# Substitutions in a minibinder against a SnoaL-like polyketide cyclase

The target, a SnoaL-like polyketide cyclase from Actinomycetes: MQTERNKLLYRRWIEEMWHADPANMDQLAAELAAPGFVAHWPDREARGPEALAEMVRRGVSMFTDVKVAVEVGPLADGDLVSGRWVFRGSYNGELPGAPVAAGTEVVFAGIDVMRCADGKFVEYWVSSDGLEFMKQLGFTPKP

The starting minibinder, 65 residues long: GITPEAKKLKAKASYVIEAKKNGDKEIASDEEIAKVFDMLLHFSFFSDDKEEKRVLWEHIRLLLE

In silico complex, binder last:
């Protein structure tokens, strides 16, 4: 059934793509996302499977060990699939101005939505707990 | 260096930061602050330029003050 296939595709995105050897990320991105794929990021739109590969590659670049897991879902209806994920990583110390040391554990969650067509992702939205991410890197929110 | 896209975002963030300091809730509404925060965080996290990251993270800090 289409919704079950979409849930399996979503699990590959979270559980396979985010744990892939960097050398394999371009191939996996092309397996998961269609050539016309669009990611709607807060600051801009990014296009093509390359957008997924770049997102993962850059997302892991500040950490020495990354685990991403589906915490809730995935849930699917029609051509959409969504899940709540949790990201865990060990900070590698490379962010300028961060007050925490290399080795600090960072844990934060988010929700994303993928539109699927013909067994591939065609559209992407994400909302992440950015304040929790900042807090775990030692940036204190205003009192 | 800093890309033109990052410079535009920096300018937008600076405008909201200044408005927040001045108590102008028409410009620096909670919704607008949250939107600019998300844009800064995403852009800076995924930037591959060290100076660009530094500049945008500084603006996140200023926005949250």
């Amino acid at each position: 059934m289409q919704t079950e296939r979409n849930k399996l595709l979503y699990r590959r995105w979270i559980e396979e793509m985010w744990h892939a050897d960097p050398a394999n990320m371009d191939q996996l991105a092309a397996e998961l996302a269609a050539p016309g794929f669009v990611a709607h990021w807060p600051d801009r739109e990014a296009r093509g499977p390359e957008a997924l590969a770049e997102m993962v590659r850059r997302g892991v670049s500040m950490f020495t060990d990354v685990k991403v897991a589906v915490e809730v879902g995935p849930l699917a209806d029609g051509d959409l699939v969504s899940g709540r994920w949790v990201f865990r990583g060990s900070y590698n110390g490379e962010l300028p101005g961060a007050p925490v040391a290399a080795g600090t554990e960072v844990v934060f969650a988010g929700i994303d939505v993928m539109r699927c067509a013909d067994g591939k992702f065609v559209e992407y939205w994400v909302s992440s707990d950015g304040l929790e991410f900042m807090k775990q890197l030692g940036f204190t929110p205003k009192p | 260096g800093i890309t033109p896209e990052a410079k535009k975002l920096k300018a937008k963030a600076s405008y909201v930061i200044e408005a927040k300091k001045n108590g102008d809730k028409e410009i620096a509404s909670d919704e607008e602050i949250a939107k600019v925060f998300d844009m800064l965080l995403h852009f800076s996290f995924f930037s591959d330029d060290k100076e660009e990251k530094r500049v945008l993270w500084e603006h996140i800090r200023l926005l949250l003050e």

The site included a largely nonpolar helical patch (target G130, L131, F133 and M134), a helical stretch carrying target M55, R58 and M62, a strand and loop at target W41 to R44, and loops bearing target L95, P96 and F139. The binder approached it mainly with helices 2 and 3.

All structures and binding outcomes here were computed, and none was measured in an experiment. Each step was compared with the parent sequence, meaning the best design up to that point. Residues belong to the binder unless marked as the target's.

## 1. H42I + R54F

The pair H42I + R54F was predicted to destabilize the complex severely. In the parent sequence, H42 on helix 2 lay against target W41 and P42 and hydrogen-bonded to target D43, while R54 on helix 3 rested on target P96. The variant could not be placed reliably on the target. Isoleucine cannot make histidine's side-chain hydrogen bond, which may have mattered, but the effects of the two substitutions could not be separated. Neither was kept.

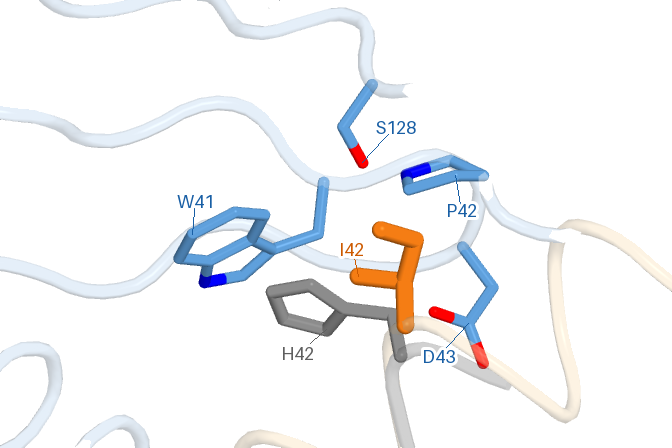
H42I near target W41, P42 and D43, with the old side chain in gray, the new one in orange and target residues in blue. The close-ups each come from a single predicted structure, whose polar contacts are dashed; the text goes by what most predictions agree on, which may be fewer bonds.

## 2. W57L

W57L, on helix 3, was computed to be strongly favorable and was carried forward. Tryptophan had contacted target L95, F133, M134 and F139, and leucine retained all but F133. Elsewhere, F46 reached target E54 and S47 gained a backbone hydrogen bond with target R58, while F45 drew away from target F63 and D48 lost its packing against target R58. The smaller hydrophobic side chain may have let the binder settle more comfortably while still covering the nonpolar patch.

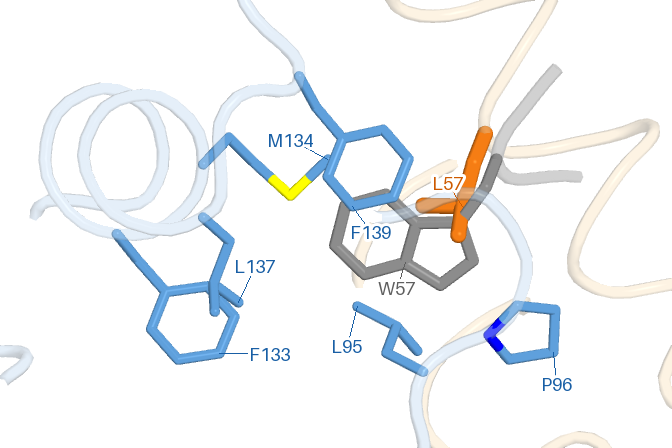
W57L among target L95, F133, M134 and F139.

## 3. F37V + F46Y

Combining F37V + F46Y on helix 2 was computed to be highly unfavorable, so the parent sequence stayed. F37 had covered target G130, L131 and M134, whereas valine only grazed L131. Y46 kept the backbone hydrogen bond to target R58, but its packing shifted from target E54, M55 and R58 to M55 and G59. L41 also lost target F133, and H42 lost its hold on target D43. Valine was probably too short for the patch, although the added hydroxyl at position 46 may have contributed.

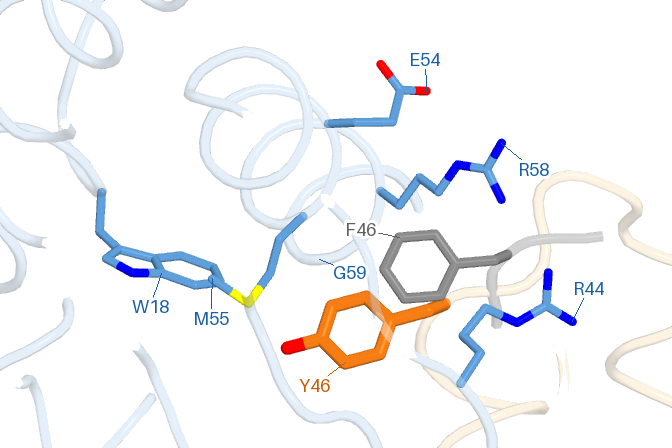
F46Y beside target E54, M55, R58 and G59.

## 4. F45I

F45I was predicted to stabilize the complex and entered the parent sequence. Near the end of helix 2, phenylalanine had leaned on target R58, G59 and M62, while isoleucine met target M62 and F133. A compact, branched side chain may fit between these hydrophobic residues more easily than a broad ring.

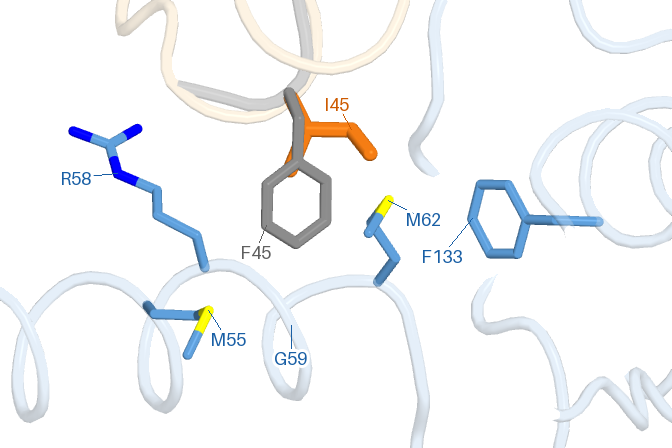
F45I with target R58, G59, M62 and F133.

## 5. L41V + F43Y

With L41V + F43Y, the predicted stability of the complex was essentially unchanged, and the pair was not adopted. On helix 2, L41 had spanned target G130, F133 and M134, but the shorter valine reached only M134. F43 had rested against target D43, which tyrosine merely brushed. S47 lost its backbone hydrogen bond to target R58, while K53 was no longer close to that arginine's like charge. Relief of repulsion might have offset the lost contacts, or those contacts may have contributed little.

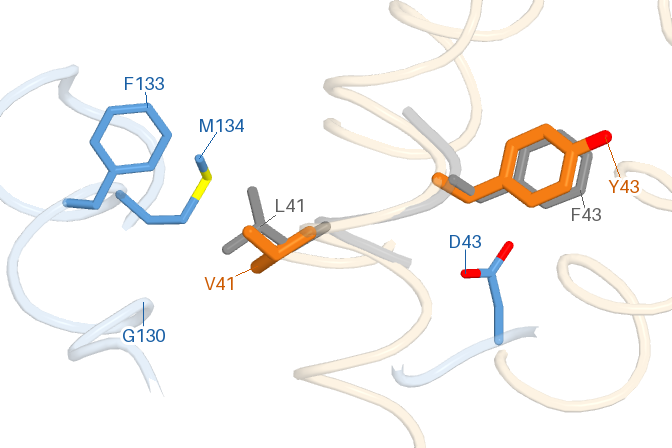
L41V + F43Y with target D43, G130, F133 and M134.

## 6. F43L + K50R

F43L + K50R was computed to be favorable, and both substitutions were retained. Leucine made only a faint contact with target D43, less than phenylalanine had. On helix 3, R50 preserved lysine's contact with target P96 and added a hydrogen bond to the backbone of target E94. Arginine's long reach and hydrogen-bond donors suit an exposed loop backbone, which offers a plausible explanation, though K50R was not tested alone.

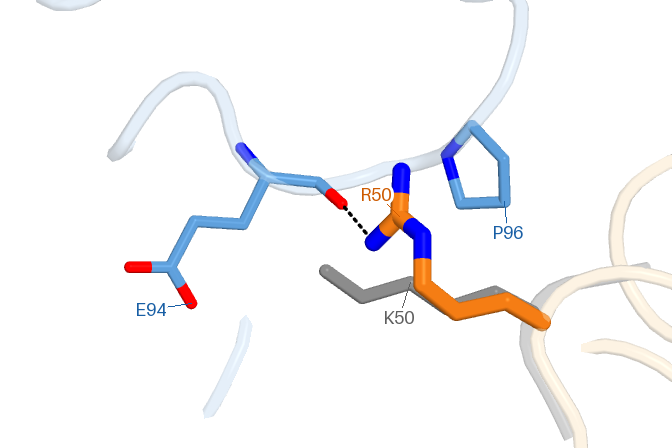
K50R next to target E94 and P96.

## 7. D38V + L43Y

A large destabilization was predicted for D38V + L43Y, and the pair was dropped. Valine lay against target P42 as aspartate had, and Y43 formed a backbone hydrogen bond with target D43. The binder's N-terminal residues gained contacts along target D43 to E45, but M39 lost target P42 and D43, and H42 lost its hydrogen bond to target D43. The new contacts apparently did not make up for disturbing helix 2. Tyrosine at position 43 had been tolerated in step 5, which casts some suspicion on D38V, although the surrounding sequence differed.

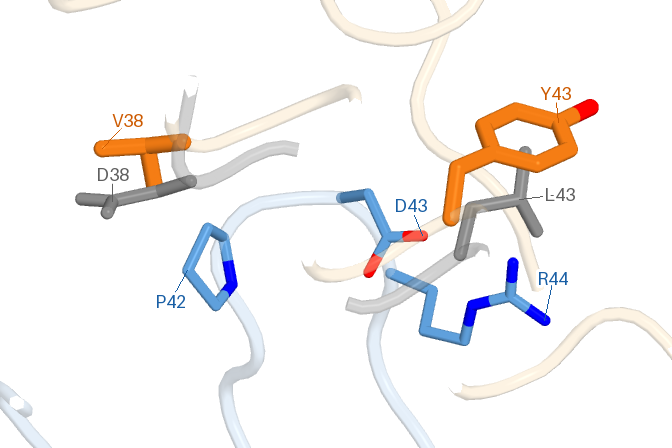
D38V + L43Y alongside target P42, D43 and R44.

## 8. F37S + L43P

F37S + L43P was computed to be very unfavorable and was discarded. The parent's F37 had covered target G130, L131 and M134, and L43 had skimmed target D43, but no dependable binding arrangement emerged for the variant. Either substitution could account for this: serine replaces a large nonpolar surface with a small polar one, and proline tends to break a helix even where the side chain it replaces does little.

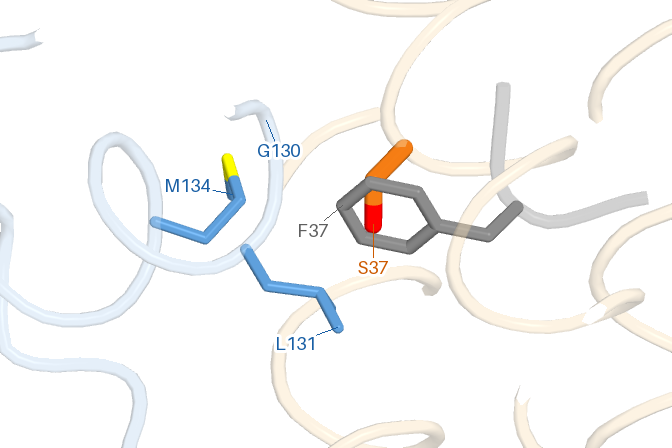
F37S with target G130, L131 and M134.

## 9. I45D + R61I

The substitutions I45D + R61I were predicted to destabilize the complex greatly and were not kept. In this parent sequence, I45 sat against target R58 and M62, while R61 on helix 3 touched target F139 and hydrogen-bonded to the backbone of target G97. The variant's position on the target was uncertain. Burying a carboxylate beside methionine is likely to be costly, even with an arginine nearby, and losing the hydrogen-bond donors of R61 may have added to the penalty.

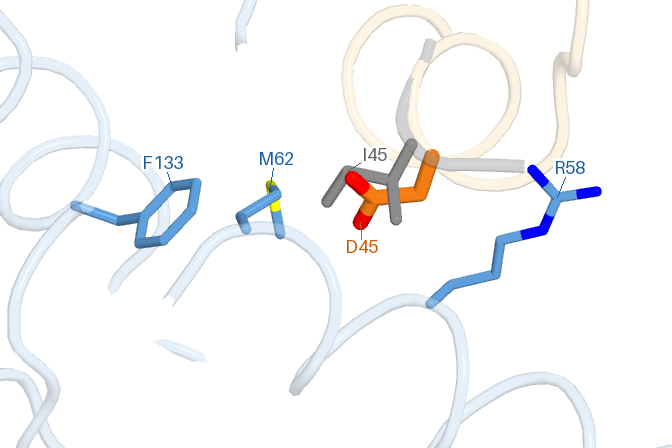
I45D, with the variant laid onto the earlier design's pose, near target R58, M62 and F133.

## 10. S47M

S47M was computed to be neutral, so serine remained. In the loop between helices 2 and 3, S47 had made a backbone hydrogen bond with target R58. Methionine had only a glancing contact with that arginine, and L57 lost touch with target M134. As in step 5, the hydrogen bond disappeared without a net penalty, suggesting that it was dispensable.

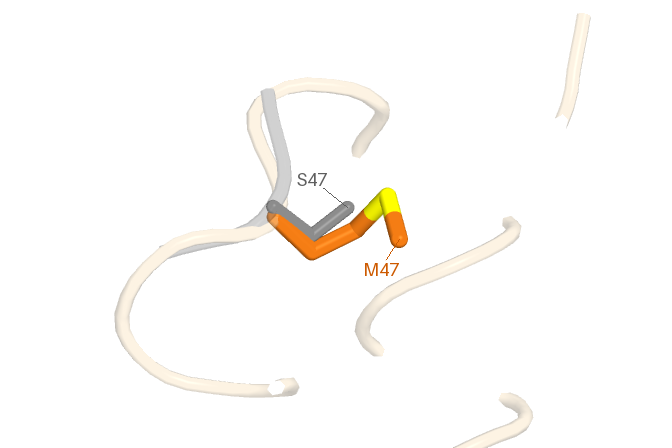
S47M, with no target residue close enough to be drawn.

## 11. F46N + L57M

Together, F46N + L57M were computed to be unfavorable, leaving the parent sequence as it was. Asparagine maintained the contact and backbone hydrogen bond with target R58 but gave up the ring's contacts with target E54 and M55. Nearby, I45 exchanged target R58 for F133. M57 met the same residues as leucine, target L95, M134 and F139, so loss of the aromatic surface at position 46 seemed the likelier cause, though it was not isolated.

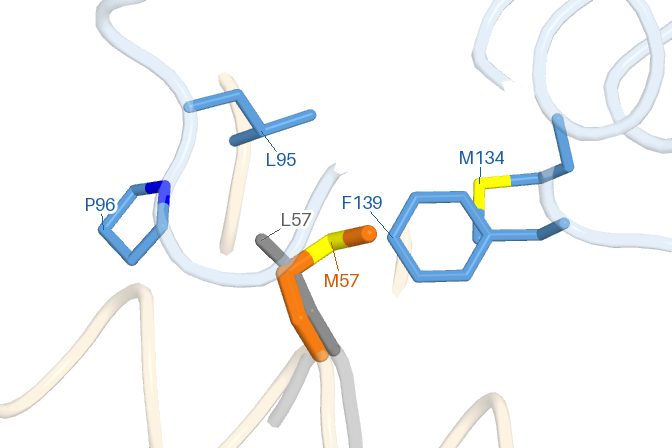
L57M among target L95, P96, M134 and F139.

## 12. F37L

F37L was predicted to destabilize the complex sharply and was rejected. Where phenylalanine had spread over target G130, L131 and M134, leucine made no consistent contact. Glycine leaves a flat opening on a helix surface, and a planar ring probably covered it in a way leucine could not. This single substitution showed that hydrophobicity alone was insufficient here, and it suggested that losing F37 had also mattered in steps 3 and 8.

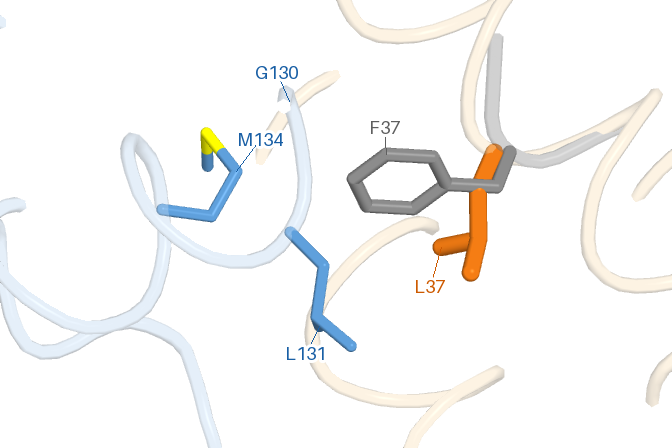
F37L facing target G130, L131 and M134.

## 13. I45F + K53I

I45F + K53I was computed to be strongly unfavorable, and neither substitution went forward. The restored phenylalanine touched target M55, G59, M62 and F133, compared with R58 and M62 for isoleucine. On helix 3, I53 stayed against target P96 as lysine had. Helix 2 appeared to shift: D38 reached target S128, L41 traded target M134 for F108, and H42 lost both target W41 and its hydrogen bond to target D43. The result agreed with the preference for isoleucine in step 4, but its greater size could reflect K53I or the changed background.

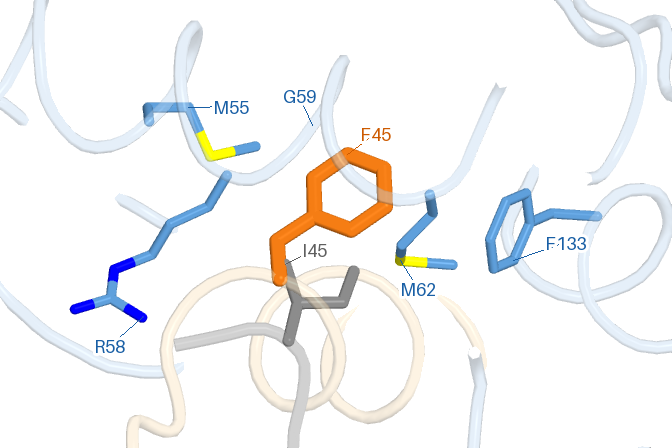
I45F with target M55, G59, M62 and F133.

## 14. D38G + I60V

The complex was predicted to be destabilized by D38G + I60V, so this pair was also set aside. Glycine retained little of aspartate's contact with target P42, while V60 on helix 3 still met target M134, as isoleucine had. Glycine removes a side chain and makes a helix more flexible, either of which could explain the result, but looser packing by valine could not be excluded.

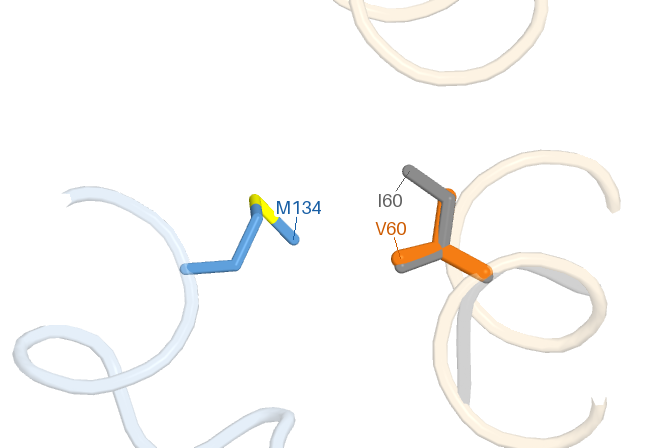
I60V beside target M134.

## 15. E5K + E65Q

E5K + E65Q was predicted to stabilize the complex, and the variant became the parent sequence. E5 on helix 1 had made no lasting contact, whereas lysine lay against target D43 and formed a salt bridge with it, despite the nearby positive charge of target R44. At the C-terminus, glutamine touched target P141 more lightly than glutamate had. The new charge pair was the most apparent explanation, though both substitutions made the binder less negative and either could have helped.

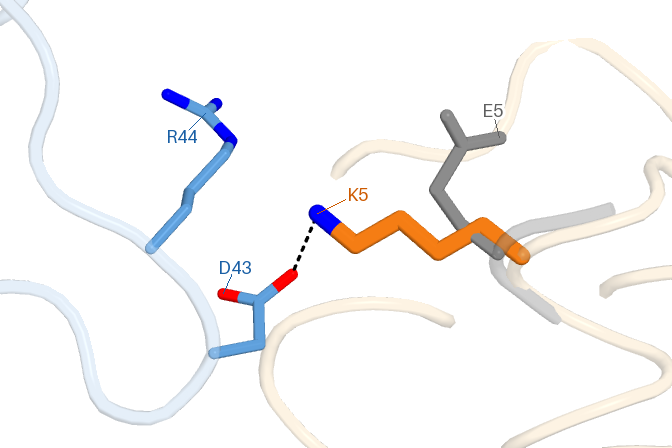
E5K near target D43 and R44.

## 16. L43A

L43A made no appreciable difference to the computed stability, and leucine was kept. Both side chains had only marginal contact with target D43, although K5 no longer packed against that aspartate in the variant. Position 43 therefore seemed to need little bulk, and alanine suits a helix well.

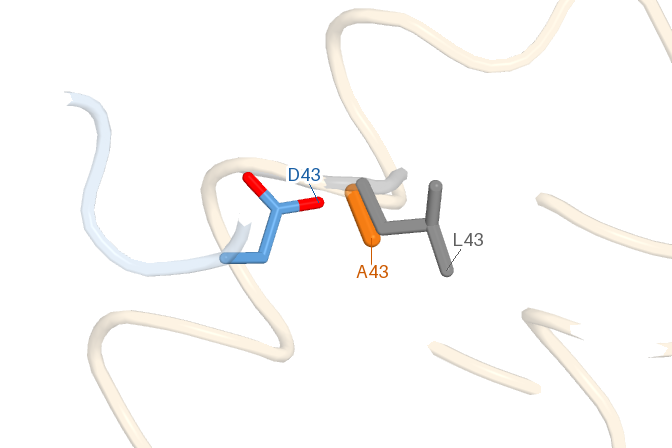
L43A next to target D43.

## The final design

The best design came from step 15 and carried E5K + F43L + F45I + K50R + W57L + E65Q. It was computed to be far more favorable than the start, with a confidently predicted interface.

Its sequence: GITPKAKKLKAKASYVIEAKKNGDKEIASDEEIAKVFDMLLHLSIFSDDREEKRVLLEHIRLLLQ

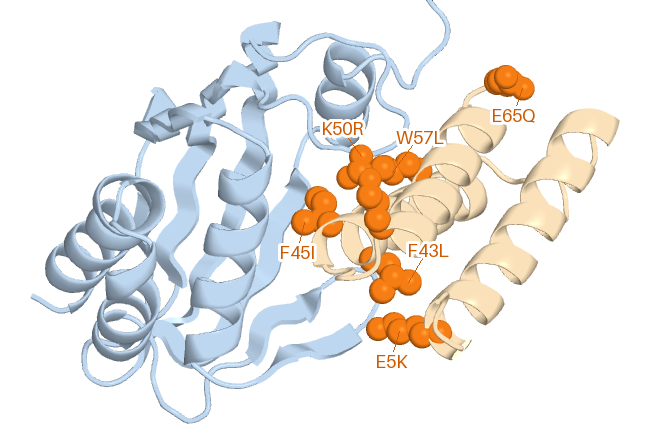
The whole final complex, with the target in pale blue, the binder in pale orange and side chains that differ from the start as orange spheres.

## What this target wants from a binder

The predictions favored a hydrophobic face with side chains sized to each part of the site. Single substitutions gave the clearest evidence: phenylalanine at position 37 over target G130, L131 and M134, isoleucine rather than phenylalanine at 45 beside target M62, and leucine rather than tryptophan at 57 against target M134 and F139.

Paired substitutions gave more tentative support to F46 against target E54, M55 and R58, and to polar partners for the target's loops: H42 and K5 for target D43, and R50 for the backbone of target E94. Positions 41, 43 and 47 tolerated some variation.

Above all, the predictions argued against removing the ring at position 37. Less certainly, they disfavored a negative charge at 45, proline or glycine in helix 2, and replacement of D38. Every variant that lost the hydrogen bond between H42 and target D43 was computed to be strongly unfavorable, even when it gained contacts elsewhere.